# Antibody recognition of a cytochrome c oxidase copper chaperone

The target was the cytochrome c oxidase copper chaperone from Agaricomycetes.

Target sequence: MFASISSWWGGSTPAAPEKPYDPTDPKQNPLNPKGLKPCCACPETKSARDDCFLKANPGEADEKCKELVQKHIACMRGYGFKI

Starting antibody Fv, numbered sequentially along each chain: VH: EVQLVESGGGLVQPGGSLRLSCAASGFTFSSYSMNWVRQAPGKGLEWVGEIYSKAFGYTTHYAESVKGRFTISRDDSKNSLYLQMNSLKTEDTAVYYCARLENDDVIYTEEDASENPWGQGTTVTVSS VL: DIVMTQTPLSLSVTPGQPASISCKSSQSVLNNKGTNYLNWVLQKPGQSPQRLIYEASKRSSGVPDRFSGSGSGTDFTLKISRVEAEDVGVYYCMQLLTDTTFGQGTKLEIK

Here is the predicted structure of the unmutated complex.
Amino acid sequence: MFASISSWWGGSTPAAPEKPYDPTDPKQNPLNPKGLKPCCACPETKSARDDCFLKANPGEADEKCKELVQKHIACMRGYGFKI
Amino acid sequence: EVQLVESGGGLVQPGGSLRLSCAASGFTFSSYSMNWVRQAPGKGLEWVGEIYSKAFGYTTHYAESVKGRFTISRDDSKNSLYLQMNSLKTEDTAVYYCARLENDDVIYTEEDASENPWGQGTTVTVSS
Amino acid sequence: DIVMTQTPLSLSVTPGQPASISCKSSQSVLNNKGTNYLNWVLQKPGQSPQRLIYEASKRSSGVPDRFSGSGSGTDFTLKISRVEAEDVGVYYCMQLLTDTTFGQGTKLEIK
């Protein structure tokens, strides 16, 4: 079985930004008229998610915090972030 | 532990180019927006620009003073942030820091953790 | 861009005495959910900056409780209840609501 065509050429190019959509530009994204940054658009749902992860036992967080993760994603989508 | 280490600073003539690198370790680099901040000798902090995580398309934003001359990129497979500086001016002389100024964008990571790490800085001197 | 203005720009304090630094933004840094996107950072002599306060009033891990932040919207204050020798350096406020901007810095010295 041929393992890889690309094995004869190594290396990666640093990712340069591709700019088809800037969710922090209100002209491109009217759901985010203030141009809020991804870190900072949904602090309440982010904090709830983080608190759940901090309190969960190792190996339990993904299932126990699942609903809070989805609530945070839903808040982000409400600001037009395509995640 | 959590570290950011800048490199690539040096002496360059006006109109020249320089590329800075920042190696990240000890956190999930790909989950965060990353920033360049500079400090001219004896002056305050000046934000240079930001690149968002893959989840937000690696969107970049720049301070007006560097737009069109500087380009931020990242390579998540190498946990590395880059600053390509072209058409350098004497006003660009500064210590350049890479910094994580915000918490994660989308996916929770175990972080140490409400901290926002800054590198030690790398010095760029632009003079004739 | 949101302009951040600090006062005073320089402060000389006797050890054990309080210090207060004001930061005013040209636009509100409060989101519609009541969060102020305002941080305070300290740059000690010869060191990289480090975050002290986030969301206007929350202390970062390891920051002594003699540091407190207050304010909302456009007017913010950092207070140090009893200044110690290790507190010397330059204090910056910064906003994160949009593209980051810093205040001019306040240099704190011991007299």
């Amino acid at each position: 079985m041929f393992a890889s065509i690309s094995s004869w050429w190594g290396g990666s190019t640093p990712a340069a930004p591709e700019k088809p959509y800037d969710p922090t530009d209100p002209k491109q994204n009217p759901l985010n008229p203030k141009g809020l940054k991804p870190c900072c658009a949904c602090p309440e749902t982010k904090s709830a998610r983080d608190d759940c992860f901090l309190k969960a036992n190792p190996g339990e967080a993904d299932e126990k915090c699942k609903e809070l993760v989805q609530k945070h994603i839903a808040c982000m989508r409400g600001y037009g972030f395509k995640i | 532990e959590v570290q950011l280490v800048e490199s690539g600073g040096g002496l360059v003539q006006p109109g020249g180019s320089l590329r800075l690198s920042c190696a990240a370790s000890g956190f999930t680099f790909s989950s965060y927006s990353m920033n360049w901040v500079r400090q001219a000798p004896g002056k305050g902090l000046e934000w240079v620009g930001e690149i968002y995580s893959k989840a937000f398309g690696y969107t970049t934003h720049y301070a007006e003073s560097v737009k069109g001359r500087f380009t931020i990129s990242r390579d998540d497979s190498k946990n590395s942030l880059y600053l390509q500086m072209n058409s350098l001016k004497t006003e660009d002389t500064a210590v350049y820091y890479c910094a994580r100024l915000e918490n994660d964008d989308v996916i929770y990571t175990e972080e140490d953790a409400s901290e926002n790490p800054w590198g030690q800085g790398t010095t760029v001197t632009v003079s004739s | 861009d949101i302009v951040m203005t600090q006062t005073p720009l320089s402060l000389s304090v006797t050890p054990g005495q309080p210090a207060s630094i004001s930061c005013k933004s040209s636009q509100s840094v409060l989101n519609n959910k009541g969060t102020n996107y305002l941080n305070w950072v300290l740059q000690k002599p010869g060191q990289s900056p480090q975050r002290l306060i986030y969301e206007a009033s929350k202390r970062s891990s390891g920051v002594p409780d003699r540091f407190s932040g207050s304010g909302s919207g456009t007017d913010f204050t950092l207070k140090i209840s009893r200044v110690e020798a290790e507190d010397v350096g330059v204090y910056y406020c910064m906003q994160l609501l949009t593209d980051t901007t810093f205040g001019q810095g306040t240099k704190l010295e011991i007299k």

Every structure and binding outcome described here was predicted by computation, and none was measured.

## 1. VH Y52L

The substitution VH Y52L, in CDR-H2, was predicted to leave binding essentially unchanged. Tyrosine had rested against target Thr24 and Pro38, whereas leucine reached only Pro38. A smaller hydrophobic side chain apparently sufficed beside the proline ring. The starting design remained the parent sequence.

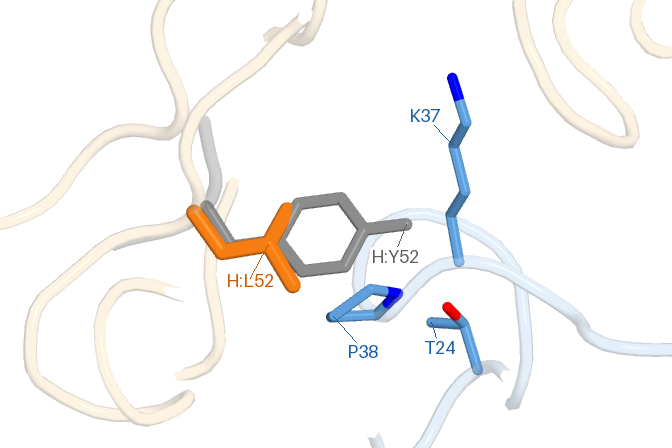
VH Y52L is shown with the old side chain in gray, the new one in orange, and target Thr24, Lys37 and Pro38 in blue. Here and below, any dashes link polar atoms that lie close in one sampled model; the text follows the consensus of the predictions, so the two can differ.

## 2. VH A55D and VL Y37L

Together, VH A55D in CDR-H2 and VL Y37L in CDR-L1 were predicted to weaken binding. The alanine had only grazed target Lys82 and Ile83, while the tyrosine had lain against target Cys40 and hydrogen-bonded to its backbone. The candidate could not be placed reliably on the target, so no new contacts were available to explain the loss. Neither substitution was kept.

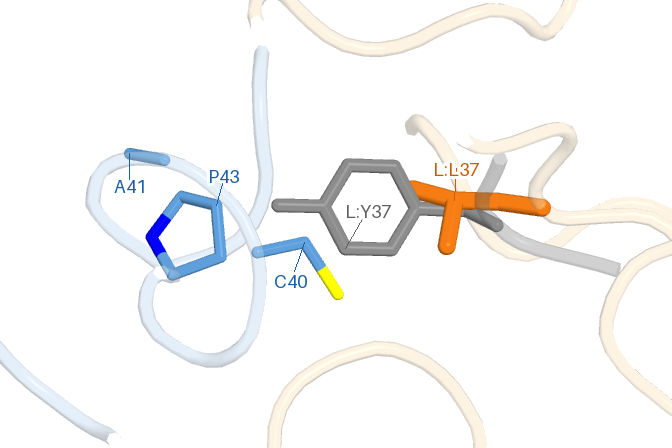
VL Y37L is shown with target Cys40, Ala41 and Pro43.

## 3. VH T59N

VH T59N, in CDR-H2, was predicted to be harmless but no improvement. Asparagine preserved threonine's contact with target Asp22 and added a hydrogen bond to the backbone of target Tyr21. An exposed hydrogen bond competes with water, which may explain why it brought no advantage. The parent sequence stood.

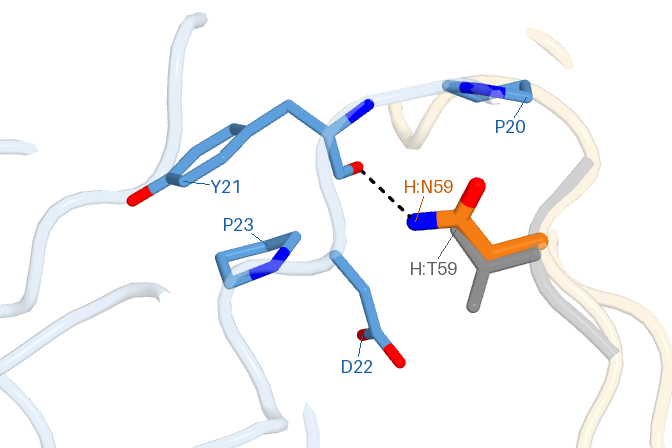
VH T59N appears beside target Pro20, Tyr21, Asp22 and Pro23.

## 4. VH N103Y and VH V106W

A candidate carrying VH N103Y and VH V106W, both in CDR-H3, was predicted to diminish binding. The asparagine had made glancing contact with target Cys39 and Lys46, and the valine's backbone had hydrogen-bonded to target Arg49. No dependable model of the new complex emerged. The larger aromatic side chains may have crowded the loop, but neither could be blamed individually, and both were dropped.

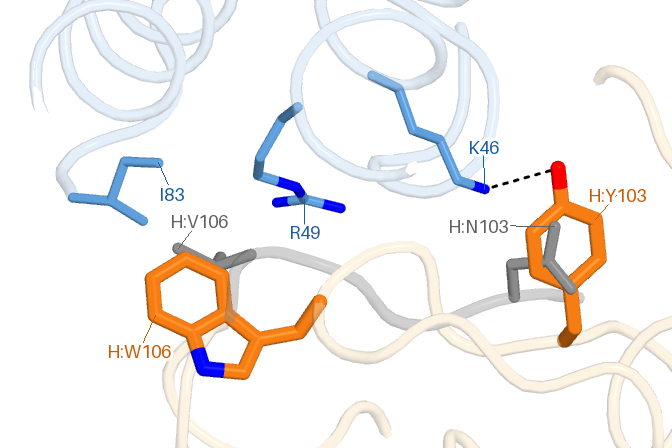
VH V106W and VH N103Y are drawn with target Lys46, Arg49 and Ile83.

## 5. VL T35W

VL T35W, in CDR-L1, was predicted to strengthen binding. Threonine had touched target Pro43, and tryptophan extended across both Pro43 and its helical neighbor Glu44. The broad indole ring probably buried surface that the short threonine could not reach. This candidate became the parent sequence.

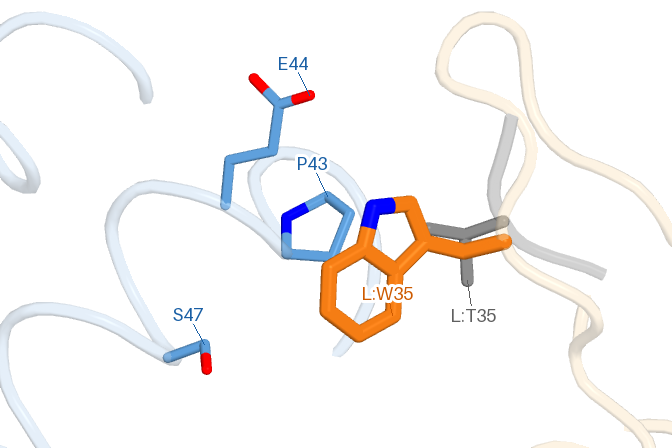
VL T35W is shown near target Pro43, Glu44 and Ser47.

## 6. VH Y52L and VH V106L

Pairing VH Y52L with VH V106L was predicted to be harmful. VH Leu52 again touched target Pro38 but not Thr24. VH Leu106 kept the backbone hydrogen bond to target Arg49 but lost valine's contact with target Ile83. Elsewhere, VH His61 settled against target Thr24, and the backbone of VH Asp105 lost its bond to Arg49.

Because Y52L alone had been tolerated in the earlier parent, suspicion fell on V106L: valine, branched close to the backbone, may have fitted the loop better. The pair was discarded.

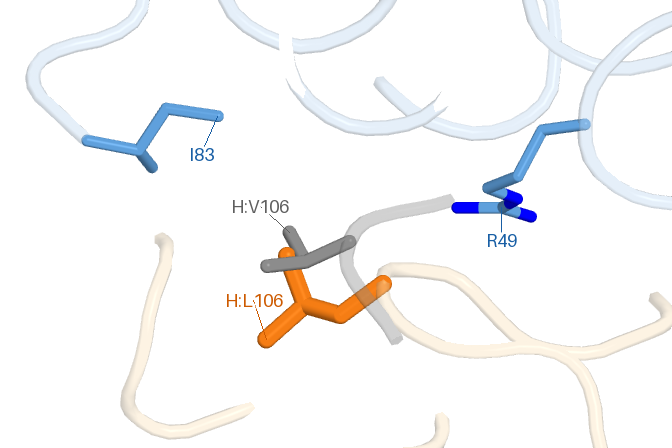
VH V106L appears with target Arg49 and Ile83.

## 7. VH Y52R

On its own, VH Y52R was predicted to make little difference to binding. Arginine retained tyrosine's contacts with target Thr24 and Pro38, adding a hydrogen bond to Thr24 and a salt bridge to target Asp22. The backbone of VL Thr98 also gained a bond to target Lys37. However, VH Glu50 lost its salt bridge to that lysine, and VH Thr59 lost its bond to the backbone of target Tyr21. Gains and losses seemed to cancel, and the parent sequence was retained.

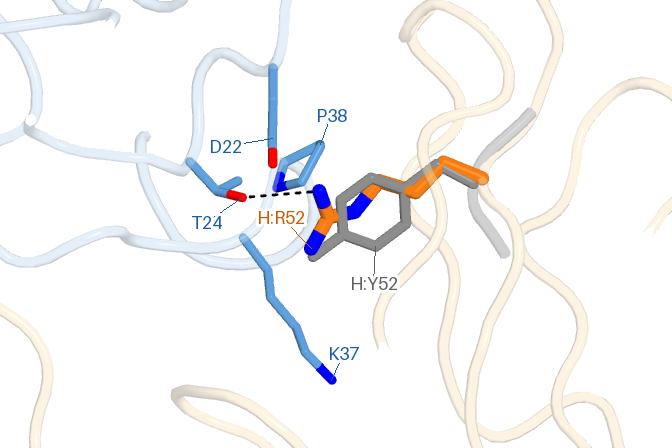
VH Y52R is drawn among target Asp22, Thr24, Lys37 and Pro38.

## 8. VH F56W and VH I107W

Introducing VH F56W in CDR-H2 alongside VH I107W in CDR-H3 was predicted to weaken binding. VH Trp56 covered the same hydrophobic cluster as phenylalanine: target Pro38, Met76, Phe81 and Ile83. VH Trp107 met target Ile73, whereas isoleucine had merely brushed target Arg49. Meanwhile, the backbone hydrogen bond from VH Asp105 to Arg49 disappeared. Added bulk may have displaced CDR-H3, though the effects of the two substitutions could not be separated. Neither was carried forward.

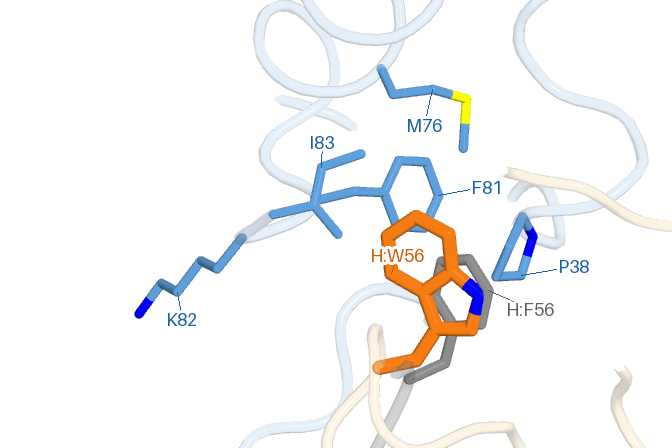
VH F56W is shown with target Pro38, Met76, Phe81, Lys82 and Ile83.

## 9. VH T59D and VL K33H

The combination of VH T59D in CDR-H2 and VL K33H in CDR-L1 was predicted to diminish binding. Threonine had touched target Asp22 and bonded to the backbone of target Tyr21; aspartate instead placed a negative charge beside Asp22. Histidine lay against target Pro43 and Glu44 and hydrogen-bonded to target Tyr79, where lysine had only skimmed Glu44 and Tyr79. Repulsion between the carboxylates was a plausible cause, although neither substitution was tested alone. Both were set aside.

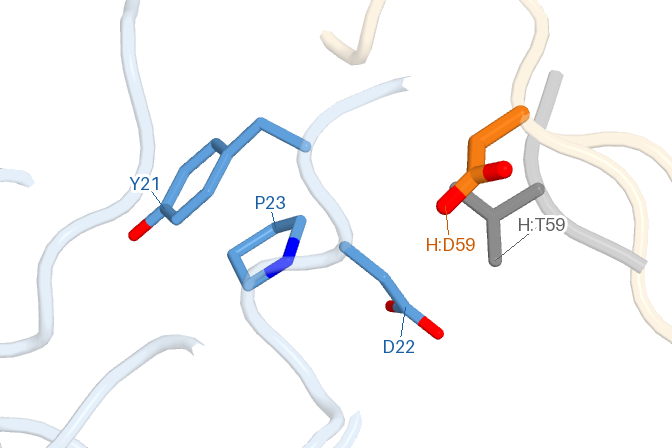
VH T59D appears beside target Tyr21, Asp22 and Pro23.

## 10. VH N103Q

VH N103Q, in CDR-H3, was predicted to be neutral. Asparagine had scarcely reached target Cys39 and Lys46, while the longer glutamine formed a hydrogen bond to Lys46. At the same time, VL Trp35 lost contact with target Glu44, perhaps offsetting any benefit. The parent sequence kept its asparagine.

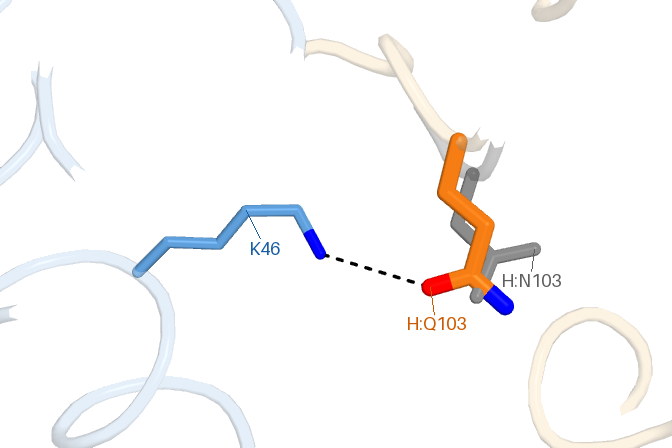
VH N103Q is drawn with target Lys46.

## 11. VH Y52Q and VH Y108I

VH Y52Q in CDR-H2, combined with VH Y108I in CDR-H3, was predicted to weaken binding greatly. Glutamine retained contact with target Pro38 but not Thr24. VH Tyr108 had spanned target Arg49, Asp50 and Phe53 along a helix, and isoleucine no longer reached Asp50.

A new contact between VL Lys33 and target Pro43 did not compensate, nor did a hydrogen bond from the VL Thr98 backbone to target Lys37. Removing both aromatic rings probably loosened the fit at separate sites, in unknown proportions. The candidate was rejected.

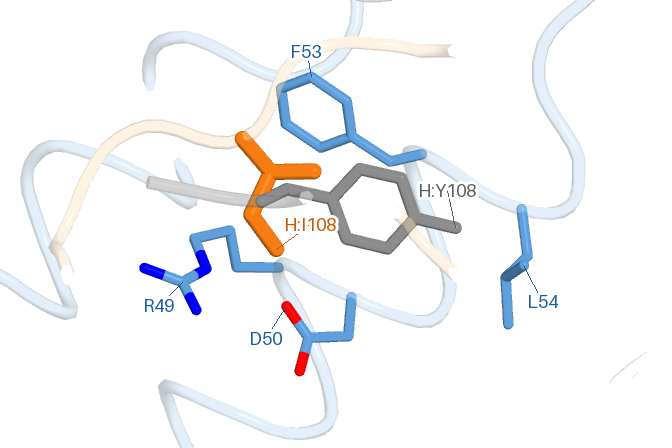
VH Y108I is shown with target Arg49, Asp50, Phe53 and Leu54.

## 12. VH Y108D

The single substitution VH Y108D was predicted to be harmful. Tyrosine's contacts with target Arg49, Asp50 and Phe53 vanished, and aspartate found no stable partner, although VH Thr109 moved against Phe53. A short, charged side chain seemed a poor replacement for a ring that could lie along this helix face. Tyrosine stayed in the parent sequence.

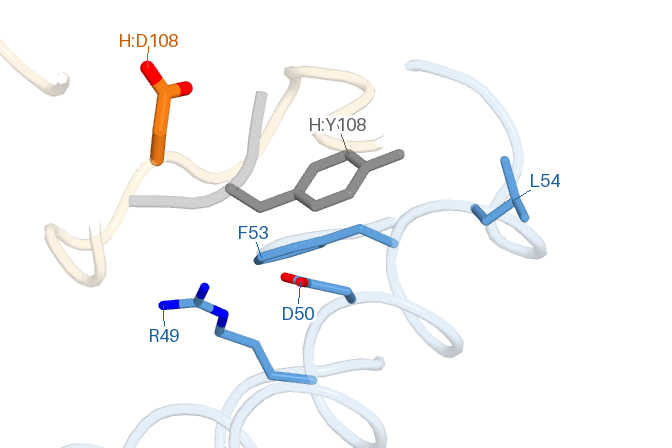
VH Y108D appears with target Arg49, Asp50, Phe53 and Leu54.

## 13. VH Y52R and VL L96F

Joining VH Y52R to VL L96F, in CDR-L3, was predicted to boost binding. Arginine again kept tyrosine's contacts with target Thr24 and Pro38, hydrogen-bonded to Thr24 and formed a salt bridge with target Asp22. Phenylalanine fitted against target Cys39 and Cys40, whereas leucine had only grazed target Lys37 and Cys40.

Nearby, VL Lys33 met target Pro43, VL Thr98 met target Leu36, and the backbones of VL Leu97 and target Lys37 became hydrogen-bonded. Hydrogen bonds were lost from VH Thr59, VH His61 and VH Asp105 to target Tyr21, Thr24 and Arg49, respectively.

Since Y52R alone had been neutral in the same parent, the gain pointed to L96F, by itself or in concert with arginine. Its ring probably seated CDR-L3 more snugly on the target's cysteine-bearing loop. Both substitutions entered the parent sequence.

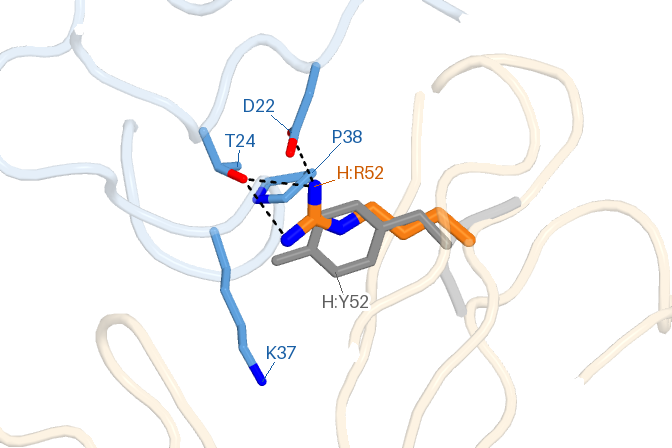
VH Y52R is shown with target Asp22, Thr24, Lys37 and Pro38.

## 14. VH D112N

In CDR-H3, VH D112N was predicted to be helpful. Aspartate had held its negative charge close to target Asp50, while asparagine made no persistent contact with the target. The likely benefit was relief of repulsion, achieved with a neutral side chain of nearly the same size. The substitution was carried forward.

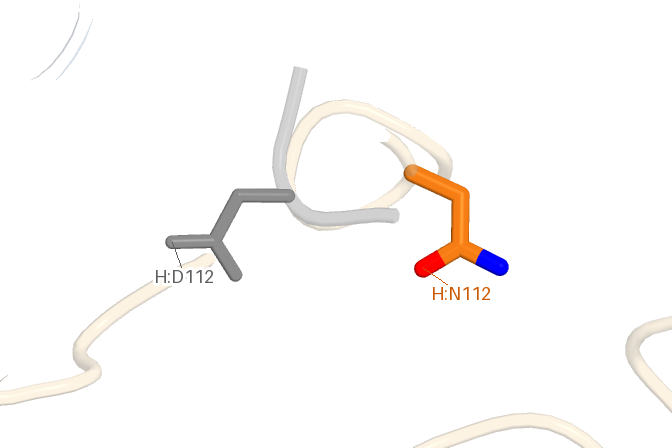
VH D112N is shown with the old binder laid onto the new pose and no target residue close enough to draw.

## 15. VL Y37L

Tested alone, VL Y37L was predicted to diminish binding sharply. Tyrosine had lain against target Cys40 and bonded to its backbone; with leucine, no reliable bound arrangement was found. This suggested that Y37L had contributed to the loss in candidate 2, but left the structural cause unresolved. The parent sequence was unchanged.

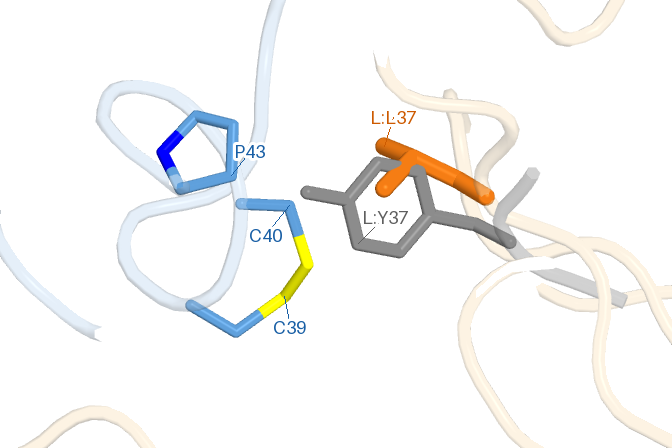
VL Y37L is drawn with target Cys39, Cys40 and Pro43.

## 16. VL Y37G

At the same CDR-L1 position, VL Y37G was predicted to leave binding about as it was. Glycine gave up tyrosine's interactions with target Cys40, but VL Trp35 came against that cysteine and VL Asn31 reached target Leu36. VL Lys33 lost contact with target Pro43.

Tyrosine's hydrogen bond therefore appeared dispensable, and its loss alone could not explain the leucine result. Glycine may have let neighboring residues compensate in a way that branched leucine obstructed. The substitution was not adopted.

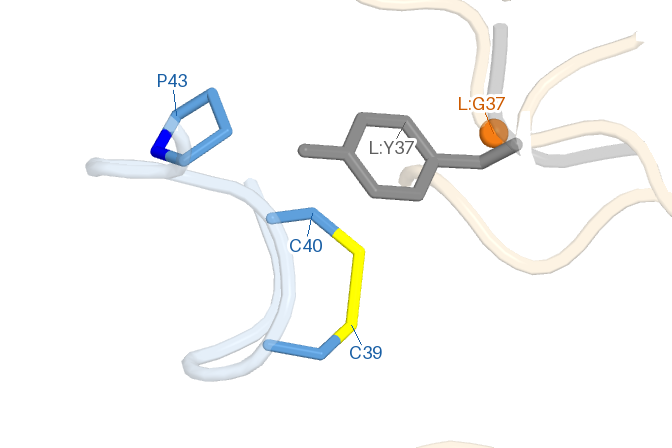
VL Y37G appears near target Cys39, Cys40 and Pro43.

## 17. VH E102P

The CDR-H3 substitution VH E102P was predicted to weaken binding. Glutamate had formed a salt bridge with target Lys37 and rested against target Cys39; proline kept only a faint contact with Cys39. VH Glu50 also lost its salt bridge to Lys37, VH Asn103 its backbone bond to target Lys46, and VH Asp104 its contact with target Pro38.

VH Asp105 gained contacts with target Pro38 and His72, including a hydrogen bond to the latter. Even so, the missing charge and proline's constrained backbone probably cost more than this rearrangement returned. Glutamate was retained.

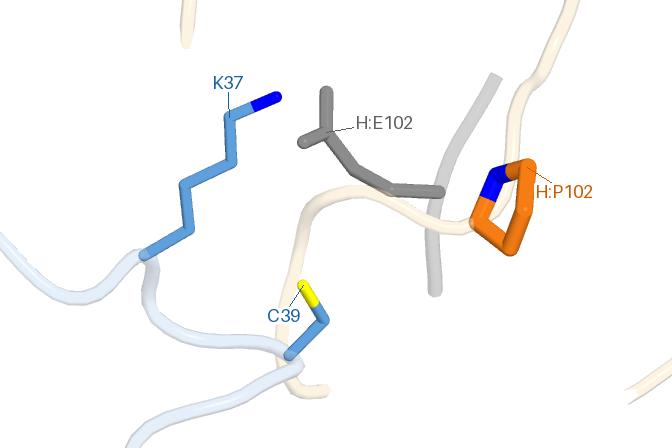
VH E102P is shown with target Lys37 and Cys39.

## 18. VL Y37W

VL Y37W was predicted to be harmless, with no clear gain. Like tyrosine, tryptophan lay against target Cys40 and hydrogen-bonded to its backbone, and it also reached target Pro43. As another aromatic hydrogen-bond donor, it apparently filled the same role. The parent sequence kept tyrosine.

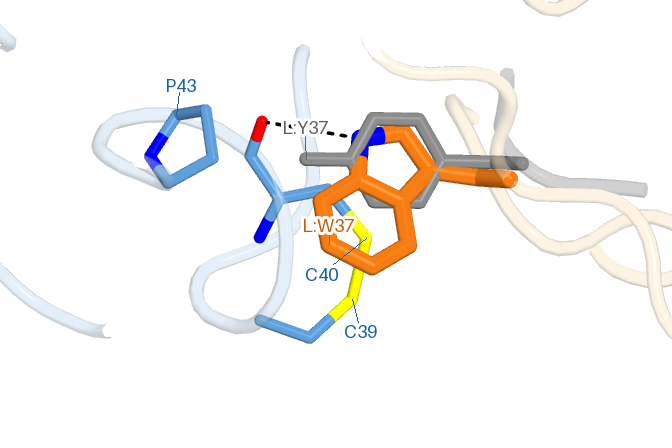
VL Y37W is drawn beside target Cys39, Cys40 and Pro43.

## What the predictions favored

The best design was candidate 14, which carried VH Y52R, VH D112N, VL T35W and VL L96F. Together these substitutions were predicted to strengthen binding greatly over the start, and the interface was modelled with confidence.

Final sequence: VH: EVQLVESGGGLVQPGGSLRLSCAASGFTFSSYSMNWVRQAPGKGLEWVGEIRSKAFGYTTHYAESVKGRFTISRDDSKNSLYLQMNSLKTEDTAVYYCARLENDDVIYTEENASENPWGQGTTVTVSS VL: DIVMTQTPLSLSVTPGQPASISCKSSQSVLNNKGWNYLNWVLQKPGQSPQRLIYEASKRSSGVPDRFSGSGSGTDFTLKISRVEAEDVGVYYCMQFLTDTTFGQGTKLEIK

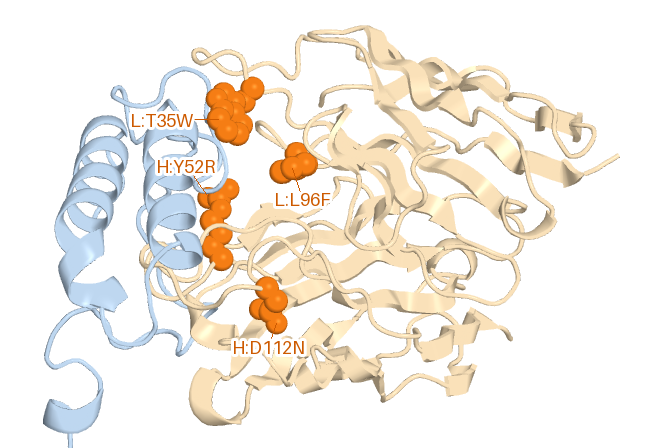
The whole final complex is shown with the target in pale blue, the binder in pale orange, and the side chains that differ from the start as orange spheres.

Around the target segment from Leu36 to Pro43, the predictions favored acidic partners for Lys37, supplied by VH Glu50 and VH Glu102, and aromatic rings nearby: VL Phe96 against the cysteines and VL Trp35 against Pro43. VL position 37 accepted tyrosine, tryptophan or even glycine, but not leucine.

On the target helix bearing Arg49, Asp50 and Phe53, they favored the ring of VH Tyr108 and a neutral residue at VH position 112, with VH Asp105 and the backbone of VH Val106 holding Arg49. VH Phe56 and VH Val106 supplied hydrophobic contact around target Ile83. Near target Asp22, VH position 52 tolerated tyrosine, leucine or arginine, and VH position 59 suited a small, neutral polar side chain.

The predictions argued against proline at VH position 102, aspartate at VH position 108, and negative charge near target Asp50. With less certainty, because the evidence came from paired substitutions, they also disfavored an acid beside target Asp22 and extra bulk at VH positions 56, 106 and 107. An added hydrogen bond was not enough by itself; the predicted gains came with well-placed aromatic surface and the removal of a like charge.